# A nanobody against 5-methylcytosine-specific restriction protein A

The starting design is a 125-residue nanobody with no well-defined position on its target, 5-methylcytosine-specific restriction protein A from Rhizobiaceae. Every structure and outcome here is computed, and none is measured.

Target: MRGPRIAGKGAEAAFHAEMMGLYDRFSALGFRPVLLRRFVLLNGGVAAAKELVFKPGTTGLERLLDAGKPELSMEALMLRPEYQPLFSEAELKEAAQRLANATRTRSRGRLQAQPSERK

Starting binder: QVQLVESGGGSVQAGGSLRLSCAASGKTLYNYLVGWFRQAPGKEREGVAALHDLFGLTYYADSVKGRFTVSLDNAKNTVYLQMNSLKPEDTALYYCAAREELYRFWNNPEAYDYWGQGTQVTVSA

Residues are numbered sequentially along each chain, without an antibody scheme. Each step alters the current lead, the best design so far.

## The binder's CDR2 loop

Step 1. G56 has no side chain and no contacts we can trust. Were the binder to carry G56K, how would it fare against the starting design?

Result: Likely far better, and it becomes the current lead. K56 rests against target E71, and their opposite charges may help settle the loop.

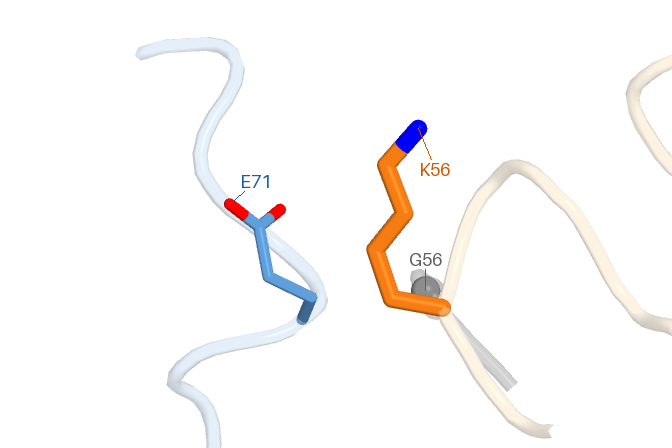
G56K beside target E71, with the old side chain gray, the new one orange and target residues blue. Throughout, dashed lines are the polar contacts of just the one model drawn; the text follows the consensus of the predictions, so the two can differ.

Step 2. Binder L54 touches target P70 and T103, while binder L57 touches target L79 and R80. What does L54W+L57D do to the interaction?

Result: It greatly loosens the predicted interaction, leaving no reliable placement. Added bulk, added charge or both could be responsible.

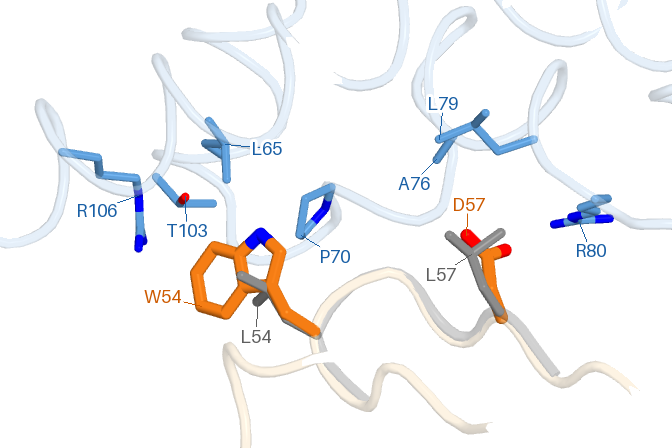
L54W+L57D laid onto the earlier pose, near target P70, L79, R80 and T103.

Step 3. Binder F55 nestles among target P70, A76 and L99. If we introduce F55I, does predicted binding go down?

Result: Yes, steeply, and the pose becomes uncertain. Isoleucine is also nonpolar, but probably cannot cover the surface that the ring does.

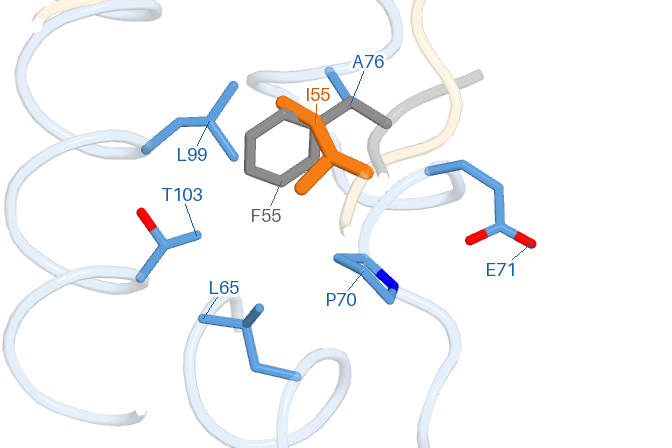
F55I with target P70, A76 and L99.

Step 4. Return to binder L54, against target P70 and T103. What does L54E do to affinity?

Result: It sharply lowers predicted affinity, and no clear pose remains. A carboxylate is presumably a poor partner for proline's nonpolar ring.

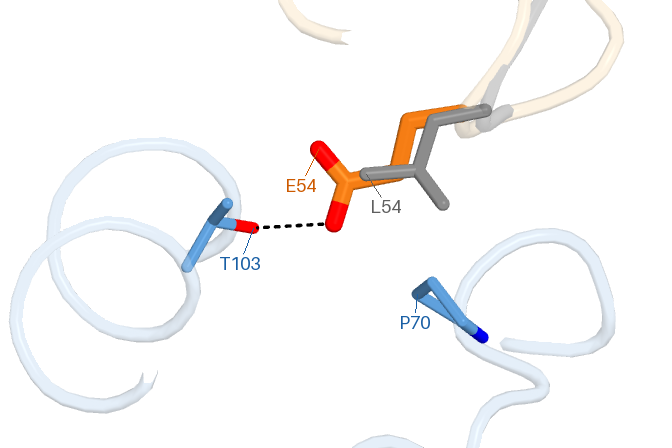
L54E with target P70 and T103.

## Position 105 in the binder's CDR3

Step 5. F105 makes no consistent contact with the target. How would a binder carrying F105G fare against the current lead?

Result: Likely better, so F105G joins G56K in the lead. G105 has no lasting target contact either, so contacts do not explain the gain.

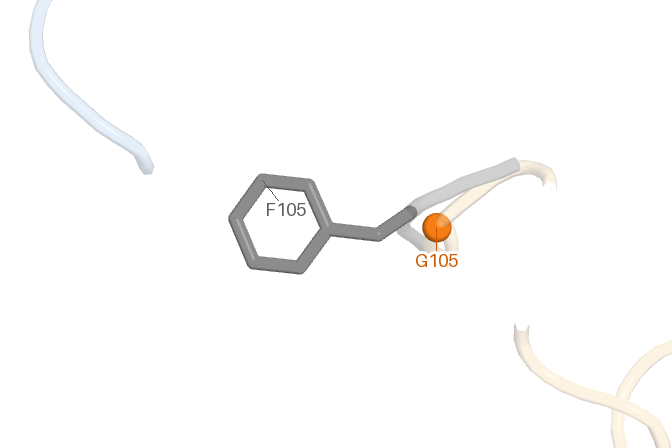
F105G, with no target residue close enough to draw.

## CDR2 along the target's P70 to P81 stretch

Step 6. Binder K56 meets target E71, and binder Y59 hydrogen-bonds to the backbone of target L79. What does K56Y+Y59R do to the interaction?

Result: The modelled interaction loosens greatly, and the binder has no definite seat. Losing the lysine's charge or the tyrosine's hydrogen bond could each matter.

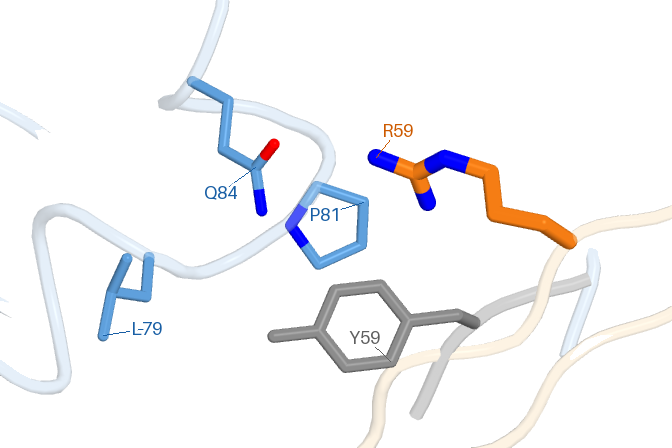
Y59R with target L79, P81 and Q84.

Step 7. In this lead, binder L54 touches target P70, and binder F55 touches target P70, A76 and L99. If we introduce L54R+F55R, does predicted binding go down?

Result: Yes, it drops a long way, with no dependable pose. Two positive charges seem ill suited to this nonpolar patch.

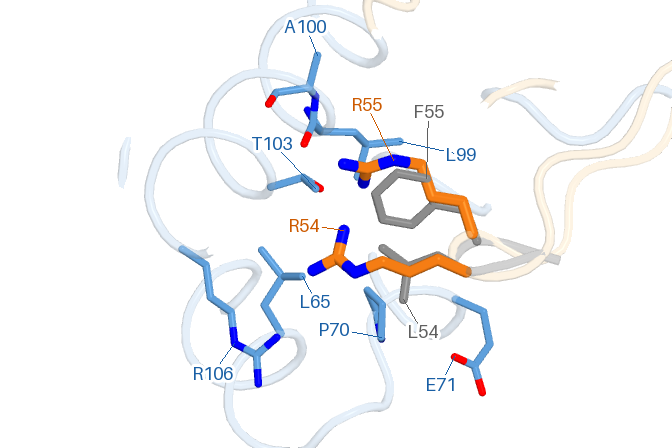
L54R+F55R laid onto the earlier pose, near target P70, E71 and L99.

Step 8. Binder F55 covers that same patch, while binder L57 lies against target L79 and R80. What does F55Y+L57I do to affinity?

Result: It lowers expected affinity greatly and leaves the placement unresolved. An added hydroxyl and a shifted branch are small differences, suggesting a close fit at one or both positions.

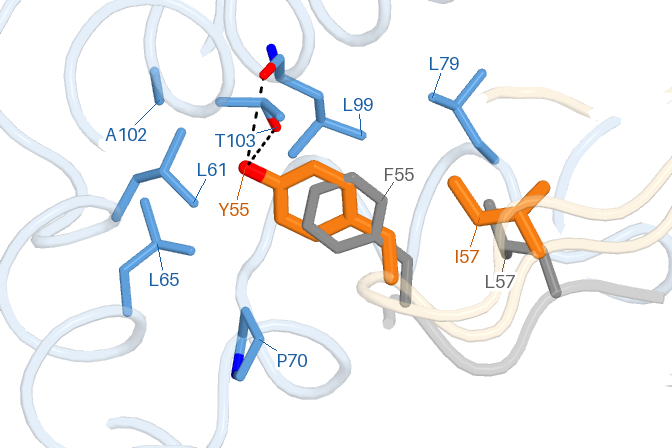
F55Y+L57I with target P70, L79 and L99.

Step 9. Consider binder F55 alone again, on target P70, A76 and L99. How would F55N fare against the current lead?

Result: Likely far worse, with no settled pose. A small polar amide probably cannot replace the ring's broad hydrophobic contact.

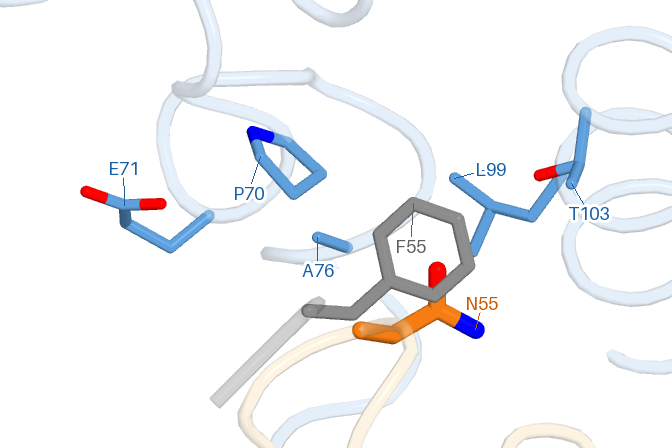
F55N with target P70, A76 and L99.

## CDR3 and CDR2 side by side

Step 10. Binder D113, in CDR3, has no regular partner on the target. What does D113K do to the interaction?

Result: Nothing notable; the predicted interaction holds, and the lead keeps D113. K113 also finds no steady partner, which may be why reversing the charge matters little.

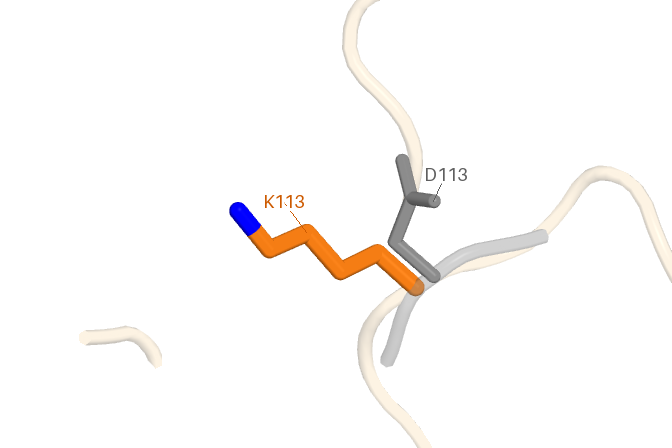
D113K, with no target residue close enough to draw.

Step 11. Binder L102 leans on A96 and L99 of a target helix. If we introduce L102Y, does predicted binding go down?

Result: Yes, it falls sharply, and the binder cannot be placed reliably. Tyrosine may be too large or too polar for this spot.

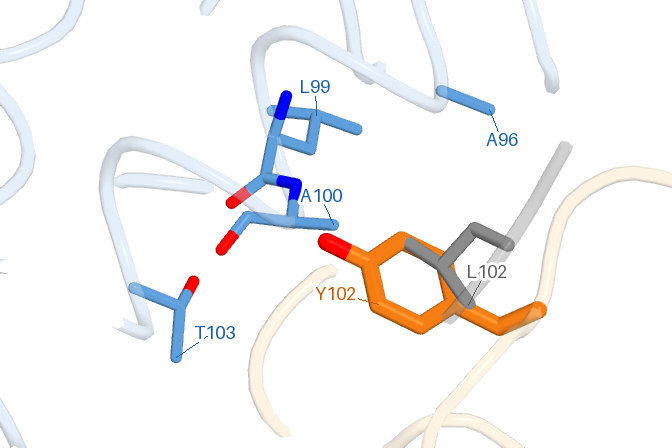
L102Y with target A96, L99, A100 and T103.

Step 12. Back in CDR2, binder L54 rests on target P70. What does L54A do to affinity?

Result: It lowers computed affinity, though a pose survives. A54 only grazes target P70 and E71, so its methyl group is probably too short to reproduce leucine's packing.

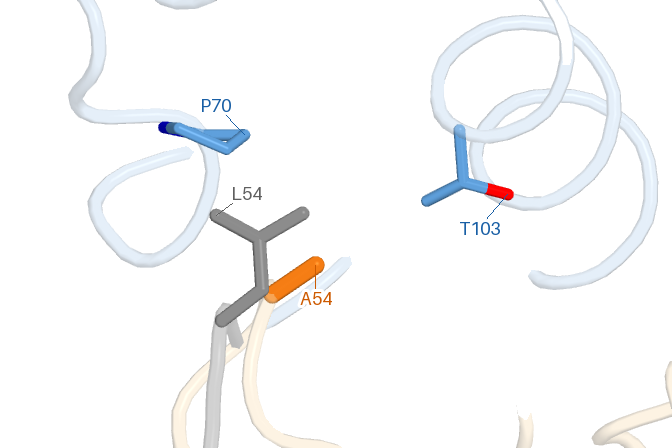
L54A with target P70 and T103.

Step 13. Take binder L102 again, against target A96 and L99. Were the binder to carry L102R, how would it fare?

Result: Likely far worse than the current lead, with its position in doubt. As with tyrosine, a longer, more polar side chain appears to suit this surface poorly.

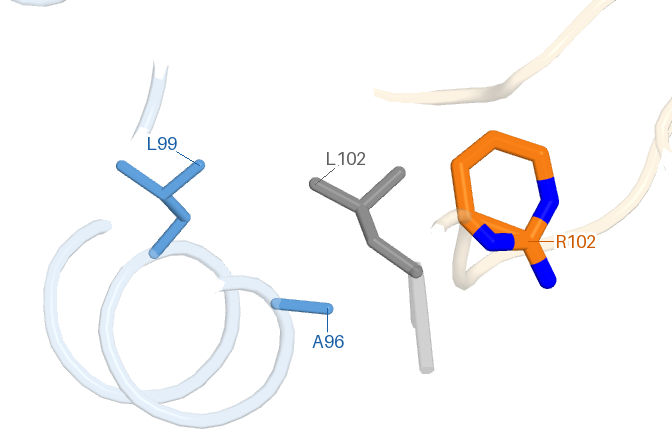
L102R with target A96 and L99.

## Around target L79

Step 14. Binder L57 sits against target L79 and R80. What does L57D alone do to the interaction?

Result: It greatly loosens the predicted interaction, and no convincing pose emerges. Aspartate might seem a natural partner for target R80, but leucine's nonpolar packing apparently matters more.

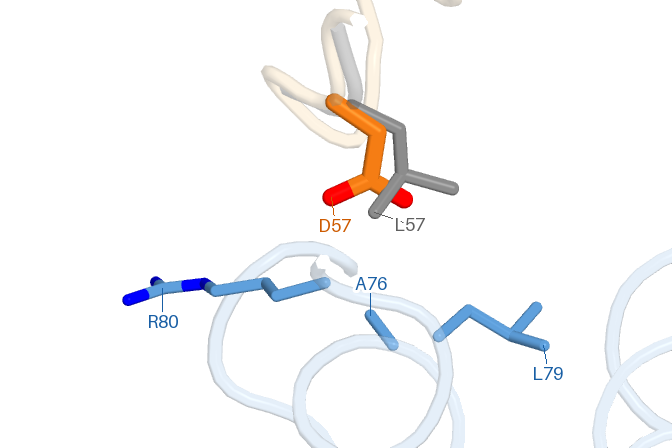
L57D laid onto the earlier pose, near target A76, L79 and R80.

Step 15. Binder Y59 hydrogen-bonds to the backbone of target L79. If we introduce Y59L, does predicted binding go down?

Result: Yes, by a wide margin, leaving the pose undefined. Leucine's side chain cannot make that bond, a plausible cause.

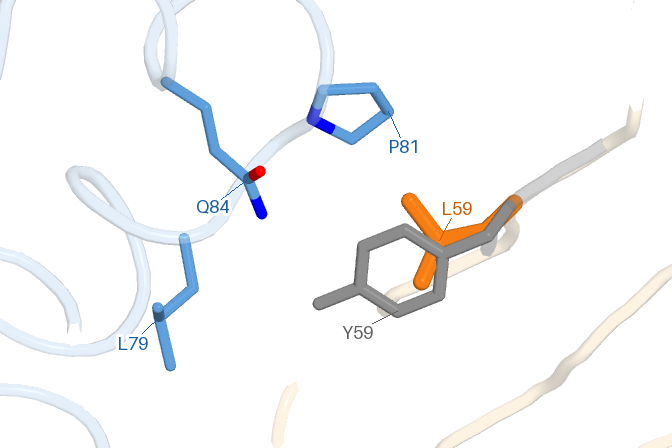
Y59L laid onto the earlier pose, near target L79, P81 and Q84.

Step 16. Stay with binder Y59 and its bond to target L79. What does Y59M do to affinity?

Result: It lowers predicted affinity greatly, again without a trustworthy placement. Methionine, like leucine, lacks both the hydroxyl and the ring, and either loss may count.

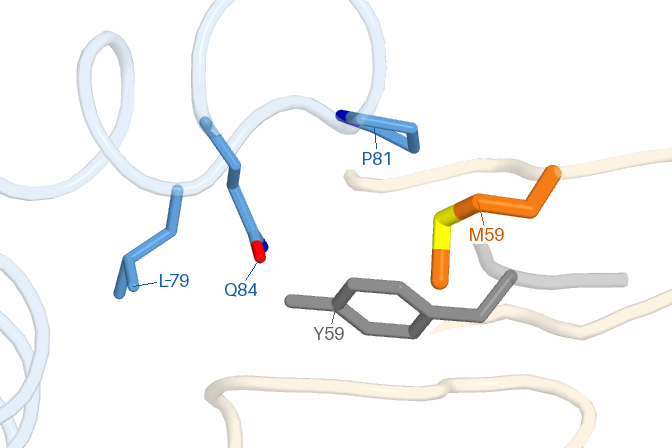
Y59M with target L79, P81 and Q84.

## Other positions in CDR2 and CDR3

Step 17. Binder T58 just brushes target P81, and binder R104 has no persistent target contact. How would T58R+R104P fare against the current lead?

Result: Likely far better, and both changes are kept. R58 still only brushes target P81, and P104 has no steady contact. The pose shifts, however: binder E101 gains a salt bridge with the target's own R104, and binder Y103 gains a hydrogen bond to target E89. The benefit seems indirect, perhaps through loop shape, and cannot be assigned to either change alone.

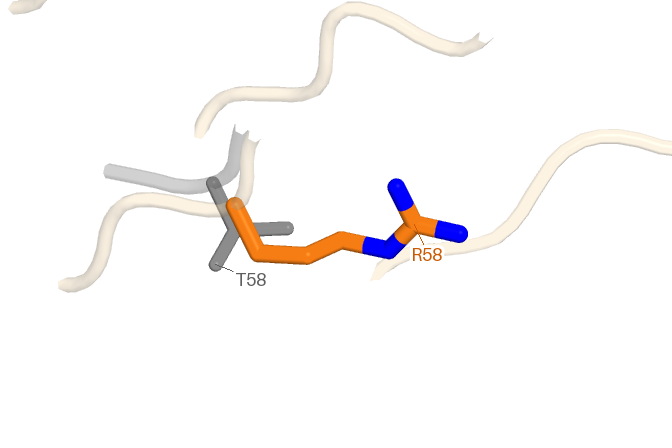
T58R, with no target residue close enough to draw.

Step 18. Binder E101 now pairs with target R104. What does E101D do to the interaction?

Result: The modelled interaction holds about level, and the lead keeps E101. D101 preserves the salt bridge, suggesting that the pairing tolerates a shorter acid.

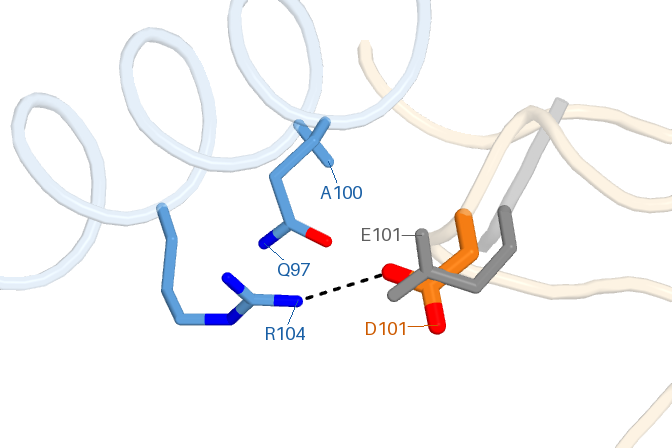
E101D with target Q97, A100 and R104.

## The whole interface

The best design overall comes from step 17 and carries G56K+T58R+R104P+F105G. It is predicted to bind far better than the starting design, with a confidently modelled interface.

Final binder: QVQLVESGGGSVQAGGSLRLSCAASGKTLYNYLVGWFRQAPGKEREGVAALHDLFKLRYYADSVKGRFTVSLDNAKNTVYLQMNSLKPEDTALYYCAAREELYPGWNNPEAYDYWGQGTQVTVSA

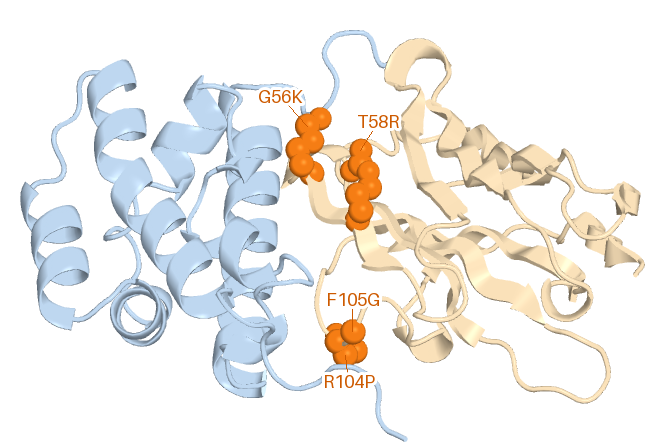
The final complex, with the target pale blue, the binder pale orange and side chains that differ from the start as orange spheres.

What, then, does this target want? The predictions favor a closely fitted hydrophobic center. Binder L54 meets target P70, binder F55 covers target P70, A76 and L99, and binder L57 lies on target L79 and R80. From CDR3, L102 reaches target L79, A96 and L99.

Around that center, they favor lysine at binder position 56 beside target E71, and tyrosine at 59 to bond with the backbone of target L79. Either acid serves at binder position 101, opposite target R104. Binder Y103 bonds to target E89 and rests on target L92 and K93, while T28 and N31 in CDR1 touch target E117 and T103 respectively, though no step tests these three binder residues. Glycine at binder position 105 and the pair R58 and P104 are also favored, despite little direct contact.

The predictions argue against charge at binder positions 54, 57 and 102, against shrinking L54 or enlarging L102, and against giving up the aromatic side chains of F55 and Y59, even for other hydrophobic residues.